# Fitting a Helical Minibinder to a Putative Tail Fiber Protein

A tryptophan sits in a loop beside a sheet rich in hydrophobic side chains. This site belongs to our target, a putative tail fiber protein with a gp53-like C-terminal domain from Novosphingobium guangzhouense. Every structure and binding outcome here is computed from models, not measured.

The target sequence: MKLAQNGYIRFFGFQMGWGRFSAGSNGSTAVDFAEAFPTACFSVVASGSSDTSSDAKDNWPAVQTSSITRTGFSVFNANDNSDNCAYIAVGY

The starting 85-residue binder: SELLAFVAGFKAAVFILFDPNDDNDDQIDRELDQVEELLDKMEEPAAKSNPEMARMIKKMKKLLRELKNGGDPEDFEEKLDQLAQ

Modelled complex:
């Protein structure tokens, strides 16, 4: 296990991973898990924040479900600014 | 124990989602909904492999709903720790 900002644990044959990343403006960003899933990642949720002075929070980072692999995933950020984001992933 | 590992990881993951610079209630509600949905997706596989984990997931979802309904985050963390014991 790794209990850090970008970390993972395994329990009951599952793996949970988490981390923080920056999502660049108007595009896709690839994110690597701290530790690859042994078999598959079956769900990723992501959340971001924006500068409250100029950005609306209407554009959450969108996890591109078809991009999910054992080693990572991609998100699309539609904002004109980069977002500081976090994710949680589960699998086995 | 496996339950302690699960609770420790869940706590770490949930607190990673909360941006310390963002106190927007709508953002927090969306984040809590996403965590509940993630637990929903784990529940059926857990029930097939470990019924105790599935019961734990149900209790965690209840705690998330309490937090979303105005619950105290410190109380949420304490109750989550008690589930591992």
């Amino acid at each position: 296990m790794k209990l850090a900002q970008n970390g993972y644990i395994r329990f009951f044959g599952f793996q949970m991973g988490w981390g923080r990343f920056s999502a660049g403006s108007n595009g896709s960003t690839a994110v690597d898990f701290a530790e690859a899933f042994p078999t598959a990642c079956f769900s990723v949720v992501a959340s971001g924040s924006s500068d409250t002075s100029s950005d609306a929070k209407d554009n959450w980072p969108a996890v591109q479900t078809s991009s999910i692999t054992r080693t990572g995933f991609s998100v699309f950020n539609a904002n004109d600014n980069s977002d500081n984001c976090a994710y949680i992933a589960v699998g086995y | 124990s496996e339950l302690l590992a699960f609770v420790a990881g869940f706590k770490a993951a949930v607190f990673i989602l909360f941006d310390p610079n963002d106190d927007n209630d709508d953002q927090i509600d969306r984040e809590l909904d996403q965590v509940e949905e993630l637990l929903d997706k784990m529940e059926e596989p857990a029930a097939k492999s470990n019924p105790e984990m599935a019961r734990m997931i149900k209790k965690m979802k209840k705690l998330l709903r309490e937090l979303k309904n105005g619950g105290d985050p410190e109380d949420f963390e304490e109750k989550l720790d008690q589930l591992a014991q």

Each mutant alters the binder and is compared with the incumbent, the best design so far.

## Helix 1 and the target's Phe12 loop

Would you expect Leu3Glu to loosen the binder's hold? Prediction: no, it tightens it, and becomes the incumbent. Glu3 lies against target Phe12 as leucine did, and binder Phe6 and Met56 now join it, although binder Asp19 loses its hydrogen bond to target Ser49. The gain may come from better packing around Phe12.

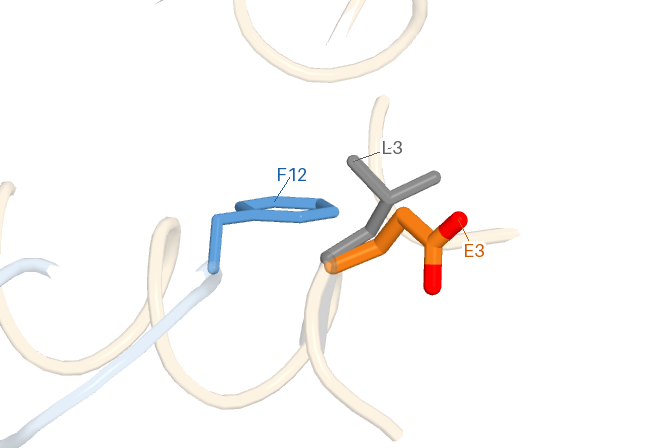
Leu3Glu beside target Phe12, with the old side chain gray, the new one orange and target residues blue. Only one of the repeated predictions is pictured each time, with dashes for its possible hydrogen bonds; the text goes by what most predictions agree on, which may be fewer bonds.

## The hydrophobic sheet

Is the Leu38Ala/Met42Gln mutant going to bind worse? Prediction: yes, far worse, with no reliable docked arrangement. In helix 2, Leu38 covered target Val45, Ile88 and Val90, and Met42 covered target Phe11, Met16, Phe42 and Val90. Shrinking one and making the other polar probably leaves this greasy patch poorly matched.

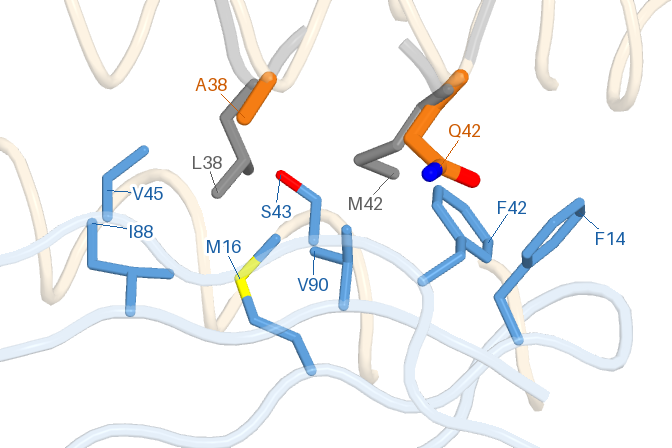
Leu38Ala and Met42Gln overlaid on the incumbent's pose, near target Met16, Phe42, Val45, Ile88 and Val90.

Where does Leu38Val/Lys41Gly stand against the incumbent? Prediction: about level, so it is not adopted. Valine keeps leucine's hydrophobic partners, and Lys41 only grazed target Phe42 and Ser43, so little seems to be sacrificed.

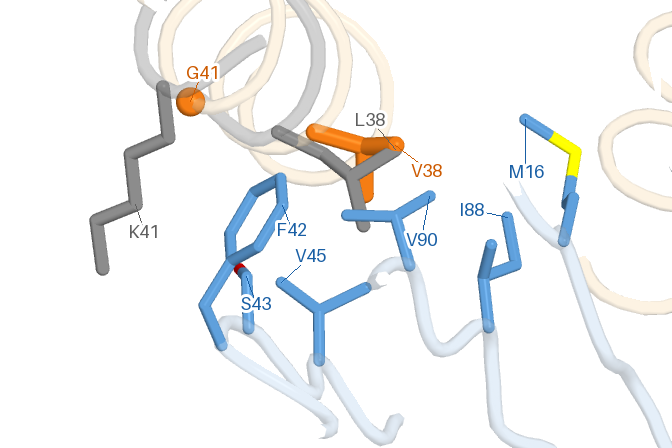
Leu38Val and Lys41Gly with target Phe42, Ser43, Val45, Ile88 and Val90.

Does Gly9Met give better affinity? Prediction: no, much poorer. Glycine in helix 1 skimmed target Ile9, Met16 and Trp18. Methionine presses on target Ile9, Phe11 and Met16, but hydrogen bonds to target Arg20 and Ala46 disappear elsewhere. The extra bulk may push the binder out of position.

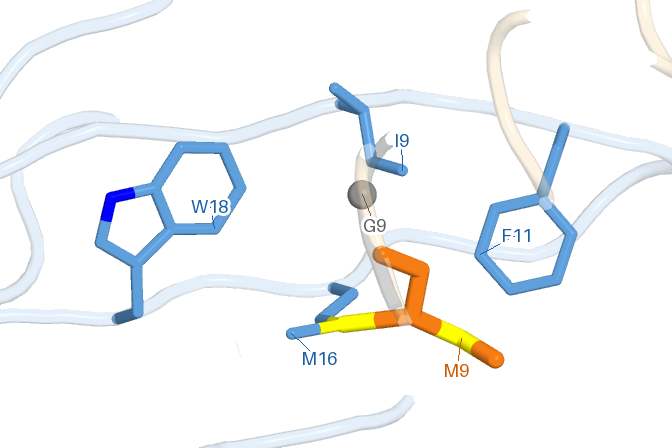
Gly9Met with target Ile9, Phe11, Met16 and Trp18.

## Around the rim

Is it correct that Pro20Leu/Lys41Arg/Met53Glu outperforms the incumbent? Prediction: incorrect; it falls far short and finds no convincing placement. Binder Pro20 and Lys41 hardly engaged the target, whereas Met53 in helix 3 rested on target Phe11, Phe12 and Phe14. A charge among those rings is a plausible, though unisolated, cause.

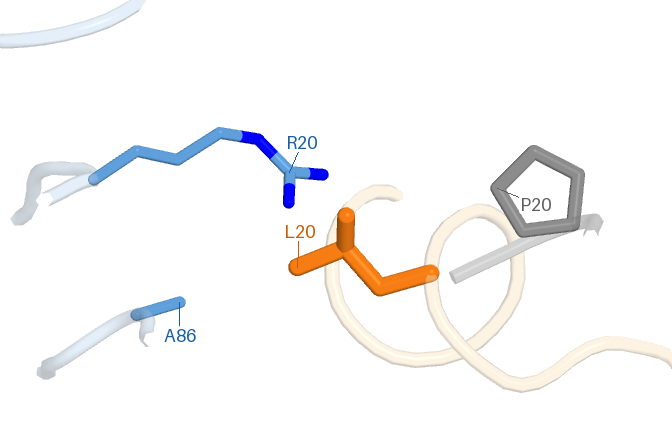
Pro20Leu overlaid on the incumbent's pose, near target Arg20 and Ala86.

Is Glu31Ile/Gln34Leu/Met53Trp worth synthesizing for tighter binding? Prediction: no, it probably binds far worse. The aliphatic replacements forfeit Glu31's hydrogen bond to target Ser47 and Gln34's to the target Ala46 backbone. Trp53 misses target Phe14, and helix 1 lets go of target Phe12. Any of these losses could contribute.

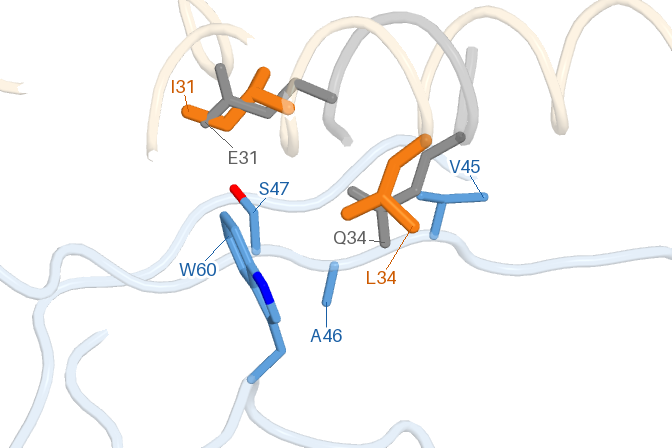
Gln34Leu and Glu31Ile with target Val45, Ala46, Ser47 and Trp60.

Would you expect Glu2Tyr/Glu3Asp/Arg30Phe to weaken the grip? Prediction: yes, greatly, leaving no dependable pose. Glu2 hydrogen-bonded to the target Phe12 backbone, and Glu3 leaned on that residue. Arg30 bonded to the target Lys57 backbone and lay against target Trp60. Both ends of the interface change together, obscuring the cause.

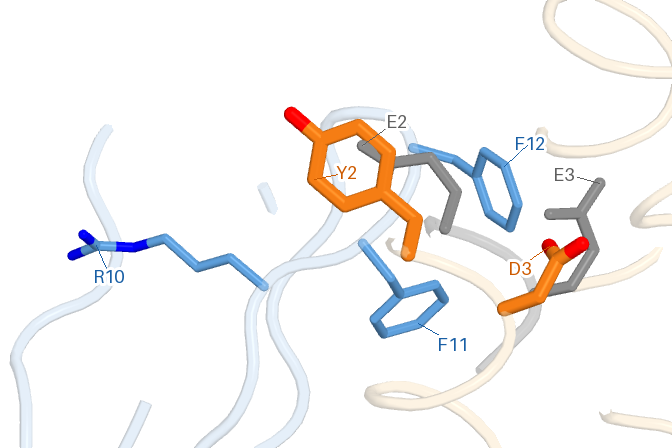
Glu2Tyr and Glu3Asp with target Arg10, Phe11 and Phe12.

## The surface around target Ile88

Will Ala8Thr/Leu17Gln/Lys41Gln bind worse? Prediction: no, about equally, and the incumbent stays. Gln17 keeps leucine's contacts with target Ala86 and Ile88, loses Tyr87 and hydrogen-bonds to Ser47, suggesting room for a neutral polar group. Thr8 and Gln41 settle against target Leu3/Ile9 and Ser43 respectively, with no net benefit.

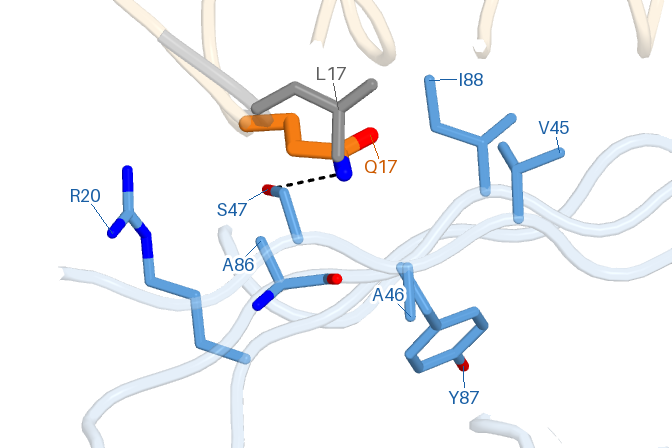
Leu17Gln with target Ser47, Ala86, Tyr87 and Ile88.

Where does Val35Phe rank? Prediction: far behind the incumbent. Valine in helix 2 brushed target Ile88; phenylalanine meets it firmly, while binder Phe6 leaves target Phe12. Crowding is possible, but the contacts do not explain so large a drop.

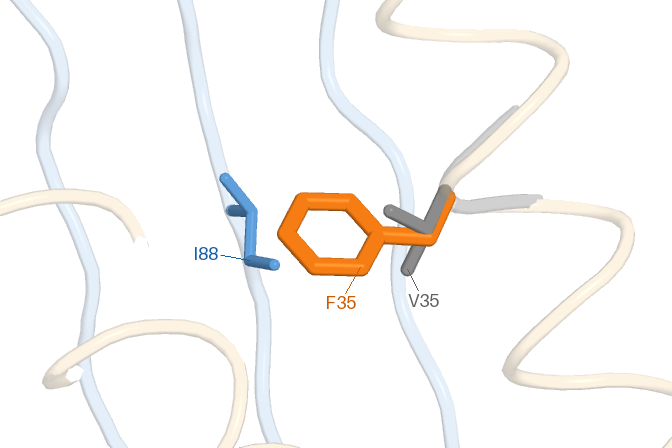
Val35Phe beside target Ile88.

Does Leu17Lys/Phe18Pro improve affinity? Prediction: no, it is much poorer, with no trustworthy binding mode. Lysine brings a charge to where leucine met target Ala86, Tyr87 and Ile88. Binder Phe18 only skirted target Arg20, but proline could distort the turn after helix 1.

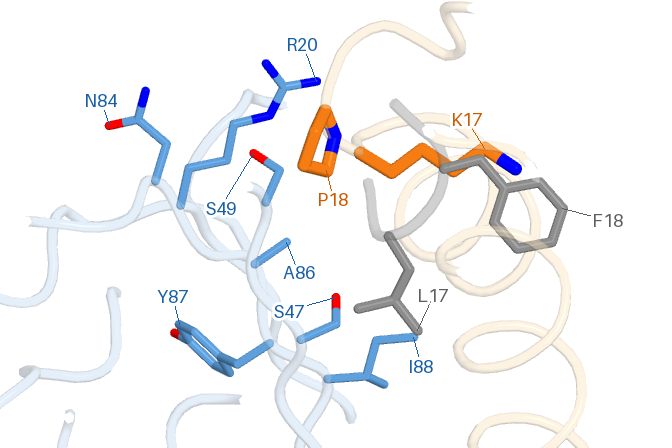
Leu17Lys and Phe18Pro with target Arg20, Ala86, Tyr87 and Ile88.

## The target's Trp60 and Phe12 loops

Is it correct that Glu2Tyr/Arg30Phe/Asn50Trp beats the incumbent? Prediction: incorrect; it does far worse and does not dock convincingly. Bulky rings replace Glu2 and Asn50 beside target Phe12, and Arg30 beside target Trp60. Glu2Tyr and Arg30Phe have now appeared together in two poor mutants, making them joint suspects.

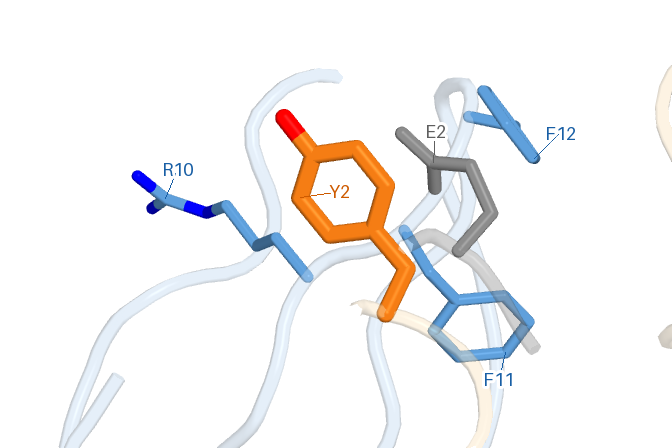
Glu2Tyr with target Arg10, Phe11 and Phe12.

Is Arg30Lys worth making for a tighter binder? Prediction: probably not; binding looks unchanged. Lysine still lies along target Trp60 but drops the hydrogen bond to target Lys57, which therefore seems dispensable.

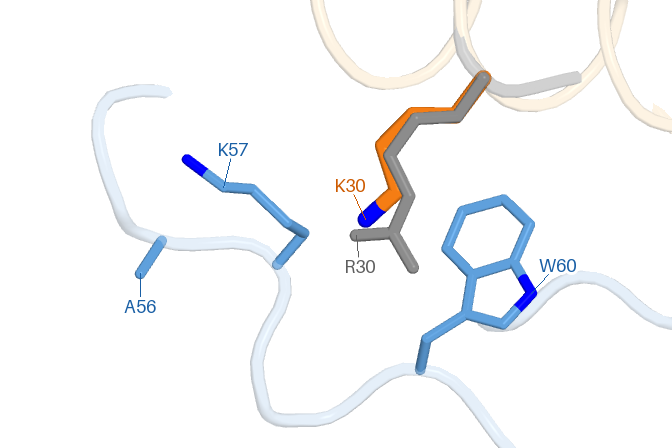
Arg30Lys with target Ala56, Lys57 and Trp60.

Would you expect Glu2Gln/Arg30Tyr/Gln34Ser to loosen the hold? Prediction: no, it tightens it, and all three mutations carry forward. Gln2 preserves the backbone bond to target Phe12 and also reaches target Phe11. Tyr30 rests on target Ser47 and Trp60. Ser34 keeps target Val45 but gives up Trp60 and the Ala46 bond. Credit cannot be divided, but a ring at position 30 is evidently acceptable, shifting earlier suspicion toward Glu2Tyr.

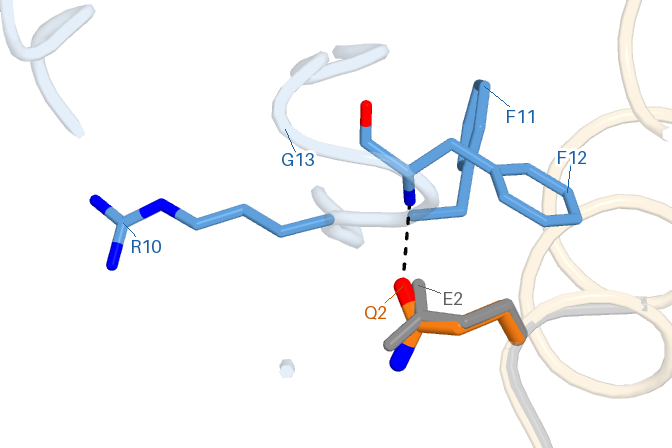
Glu2Gln with target Arg10, Phe11, Phe12 and Gly13.

Is Asp26Met/Met56Gly going to bind worse? Prediction: yes, far worse, with no settled pose. Asp26 was only marginally near target Trp60, while Met56 sat against target Phe12. Glycine removes that side chain and may destabilize helix 3.

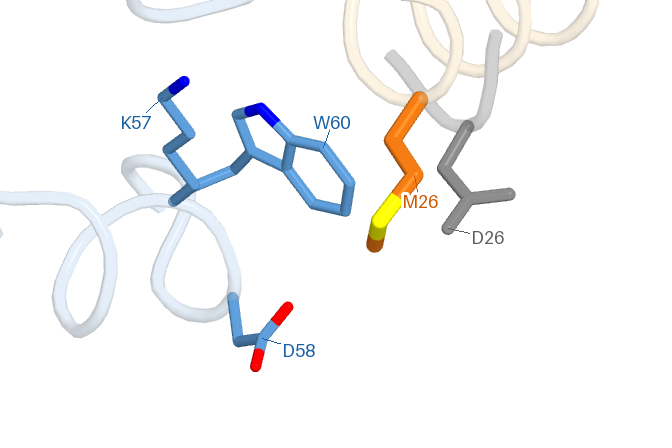
Asp26Met with target Lys57, Asp58 and Trp60.

## Across the sheet and its edges

Where does Ala5Leu/Leu17Ile/Leu38Phe stand? Prediction: far behind the incumbent. Leu5 keeps target Ile9, Ile17 loses target Ser47, and Phe38 reaches target Met16 instead of Ser43. Binder Phe6 leaves target Phe12, and binder Glu31 loses its Ser47 bond. The larger side chains may be shifting the helices.

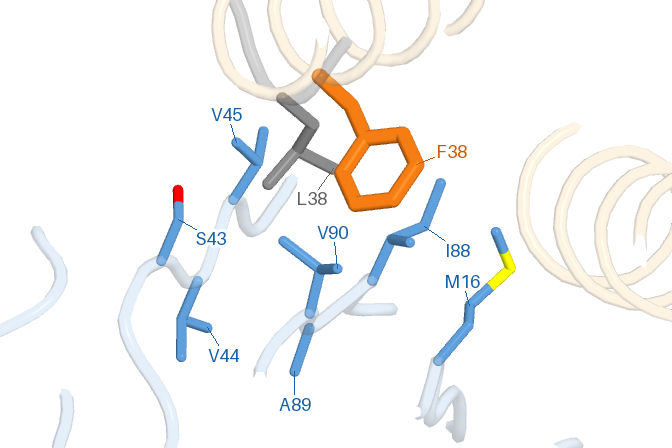
Leu38Phe with target Met16, Ser43, Val45, Ile88 and Val90.

Does Ile16Glu/Met42Leu give better affinity? Prediction: yes, and it takes over as incumbent. Glu16 retains isoleucine's contacts with target Gln5 and Trp18, and forms a salt bridge with target Arg20 in place of a backbone hydrogen bond. Leu42 keeps target Val90 and trades Phe42 for Phe11 and Phe14. Charge pairing and aromatic packing could both help.

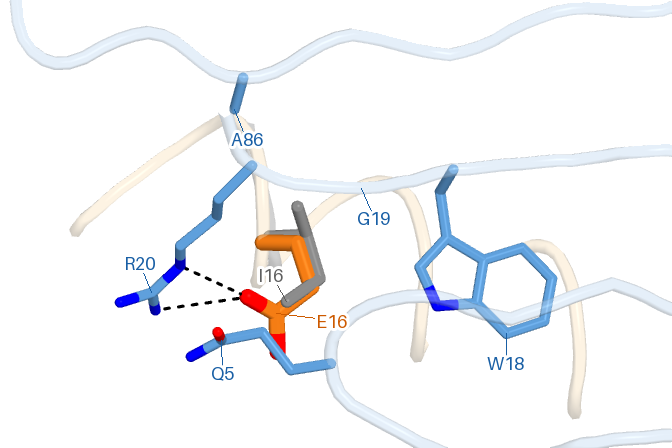
Ile16Glu with target Gln5, Trp18 and Arg20.

Is it correct that Glu37Met/Leu42Met/Met53Val outperforms the incumbent? Prediction: incorrect; it underperforms. Position 37 remains barely in reach of target Val45, and Met42 adds target Phe42. The shorter Val53 loses target Phe11, while binder Phe6 and Met56 leave target Phe12, so thinner coverage of these rings may be responsible.

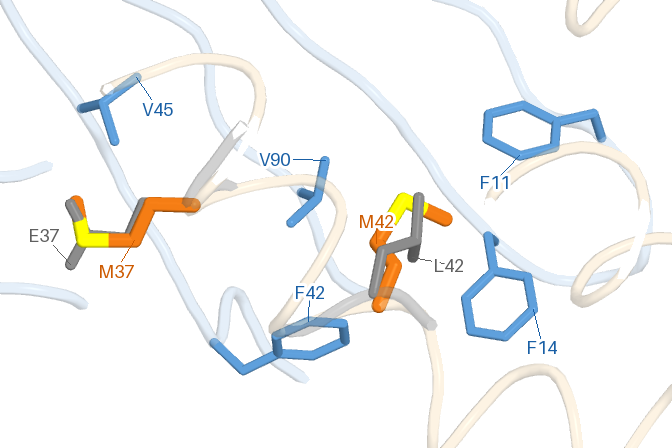
Leu42Met and Glu37Met with target Phe11, Phe14, Phe42, Val45 and Val90.

Is Gly9Met/Pro20Leu worth synthesizing? Prediction: no, it probably binds worse. Met9 meets target Leu3, Ile9 and Trp18, and Leu20 finds target Asn84, Cys85 and Ala86, where proline had no steady partner. However, binder Ala5, Phe6 and Ala12 lose target Ile9, Phe12 and Trp18 respectively. Again, methionine seems to displace helix 1.

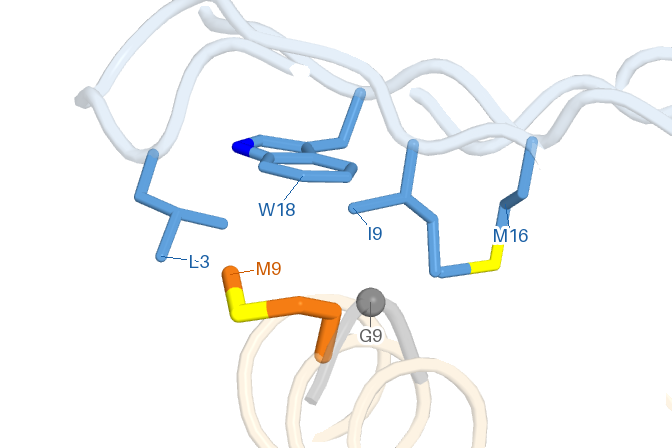
Gly9Met with target Leu3, Ile9, Met16 and Trp18.

## The whole interface

The best design carries Glu2Gln, Leu3Glu, Ile16Glu, Arg30Tyr, Gln34Ser and Met42Leu. It is predicted to bind far better than the starting design, with a confidently modelled interface.

Its sequence: SQELAFVAGFKAAVFELFDPNDDNDDQIDYELDSVEELLDKLEEPAAKSNPEMARMIKKMKKLLRELKNGGDPEDFEEKLDQLAQ

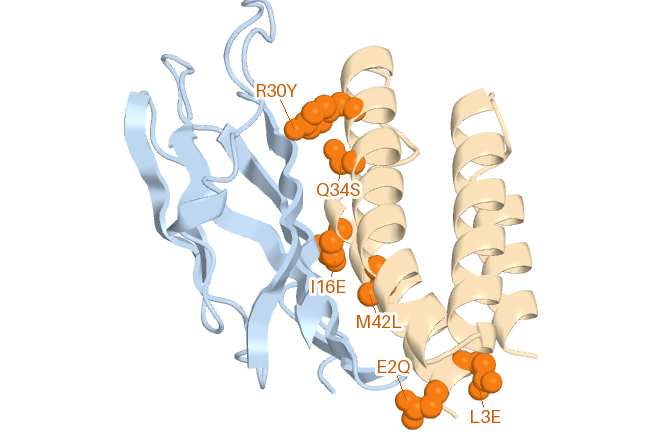
The final complex, with the target pale blue, the binder pale orange and side chains that differ from the start as orange spheres.

The predictions favor a binder that surrounds target Phe11, Phe12 and Phe14, using Phe6, Leu42, Met53 and Met56, with Glu3 alongside and Gln2 bonding to the backbone. Over target Val45, Ile88 and Val90, they favor a medium aliphatic residue at binder position 38. Nearby, position 17 accepts leucine or glutamine.

At the edges, the favored designs pair binder Glu16 with target Arg20, hydrogen-bond Glu31 to target Ser47, and lay Tyr30 against target Trp60 with a small Ser34 nearby. Several of these choices were tested only in combination.

The clearest things to avoid are methionine in place of binder Gly9 and phenylalanine in place of Val35. More tentatively, the models disfavor tyrosine at position 2, a charge at 17 or 53, and stripping hydrophobic side chains from 38, 42 or 56. Added bulk often makes new contacts here while still lowering predicted binding.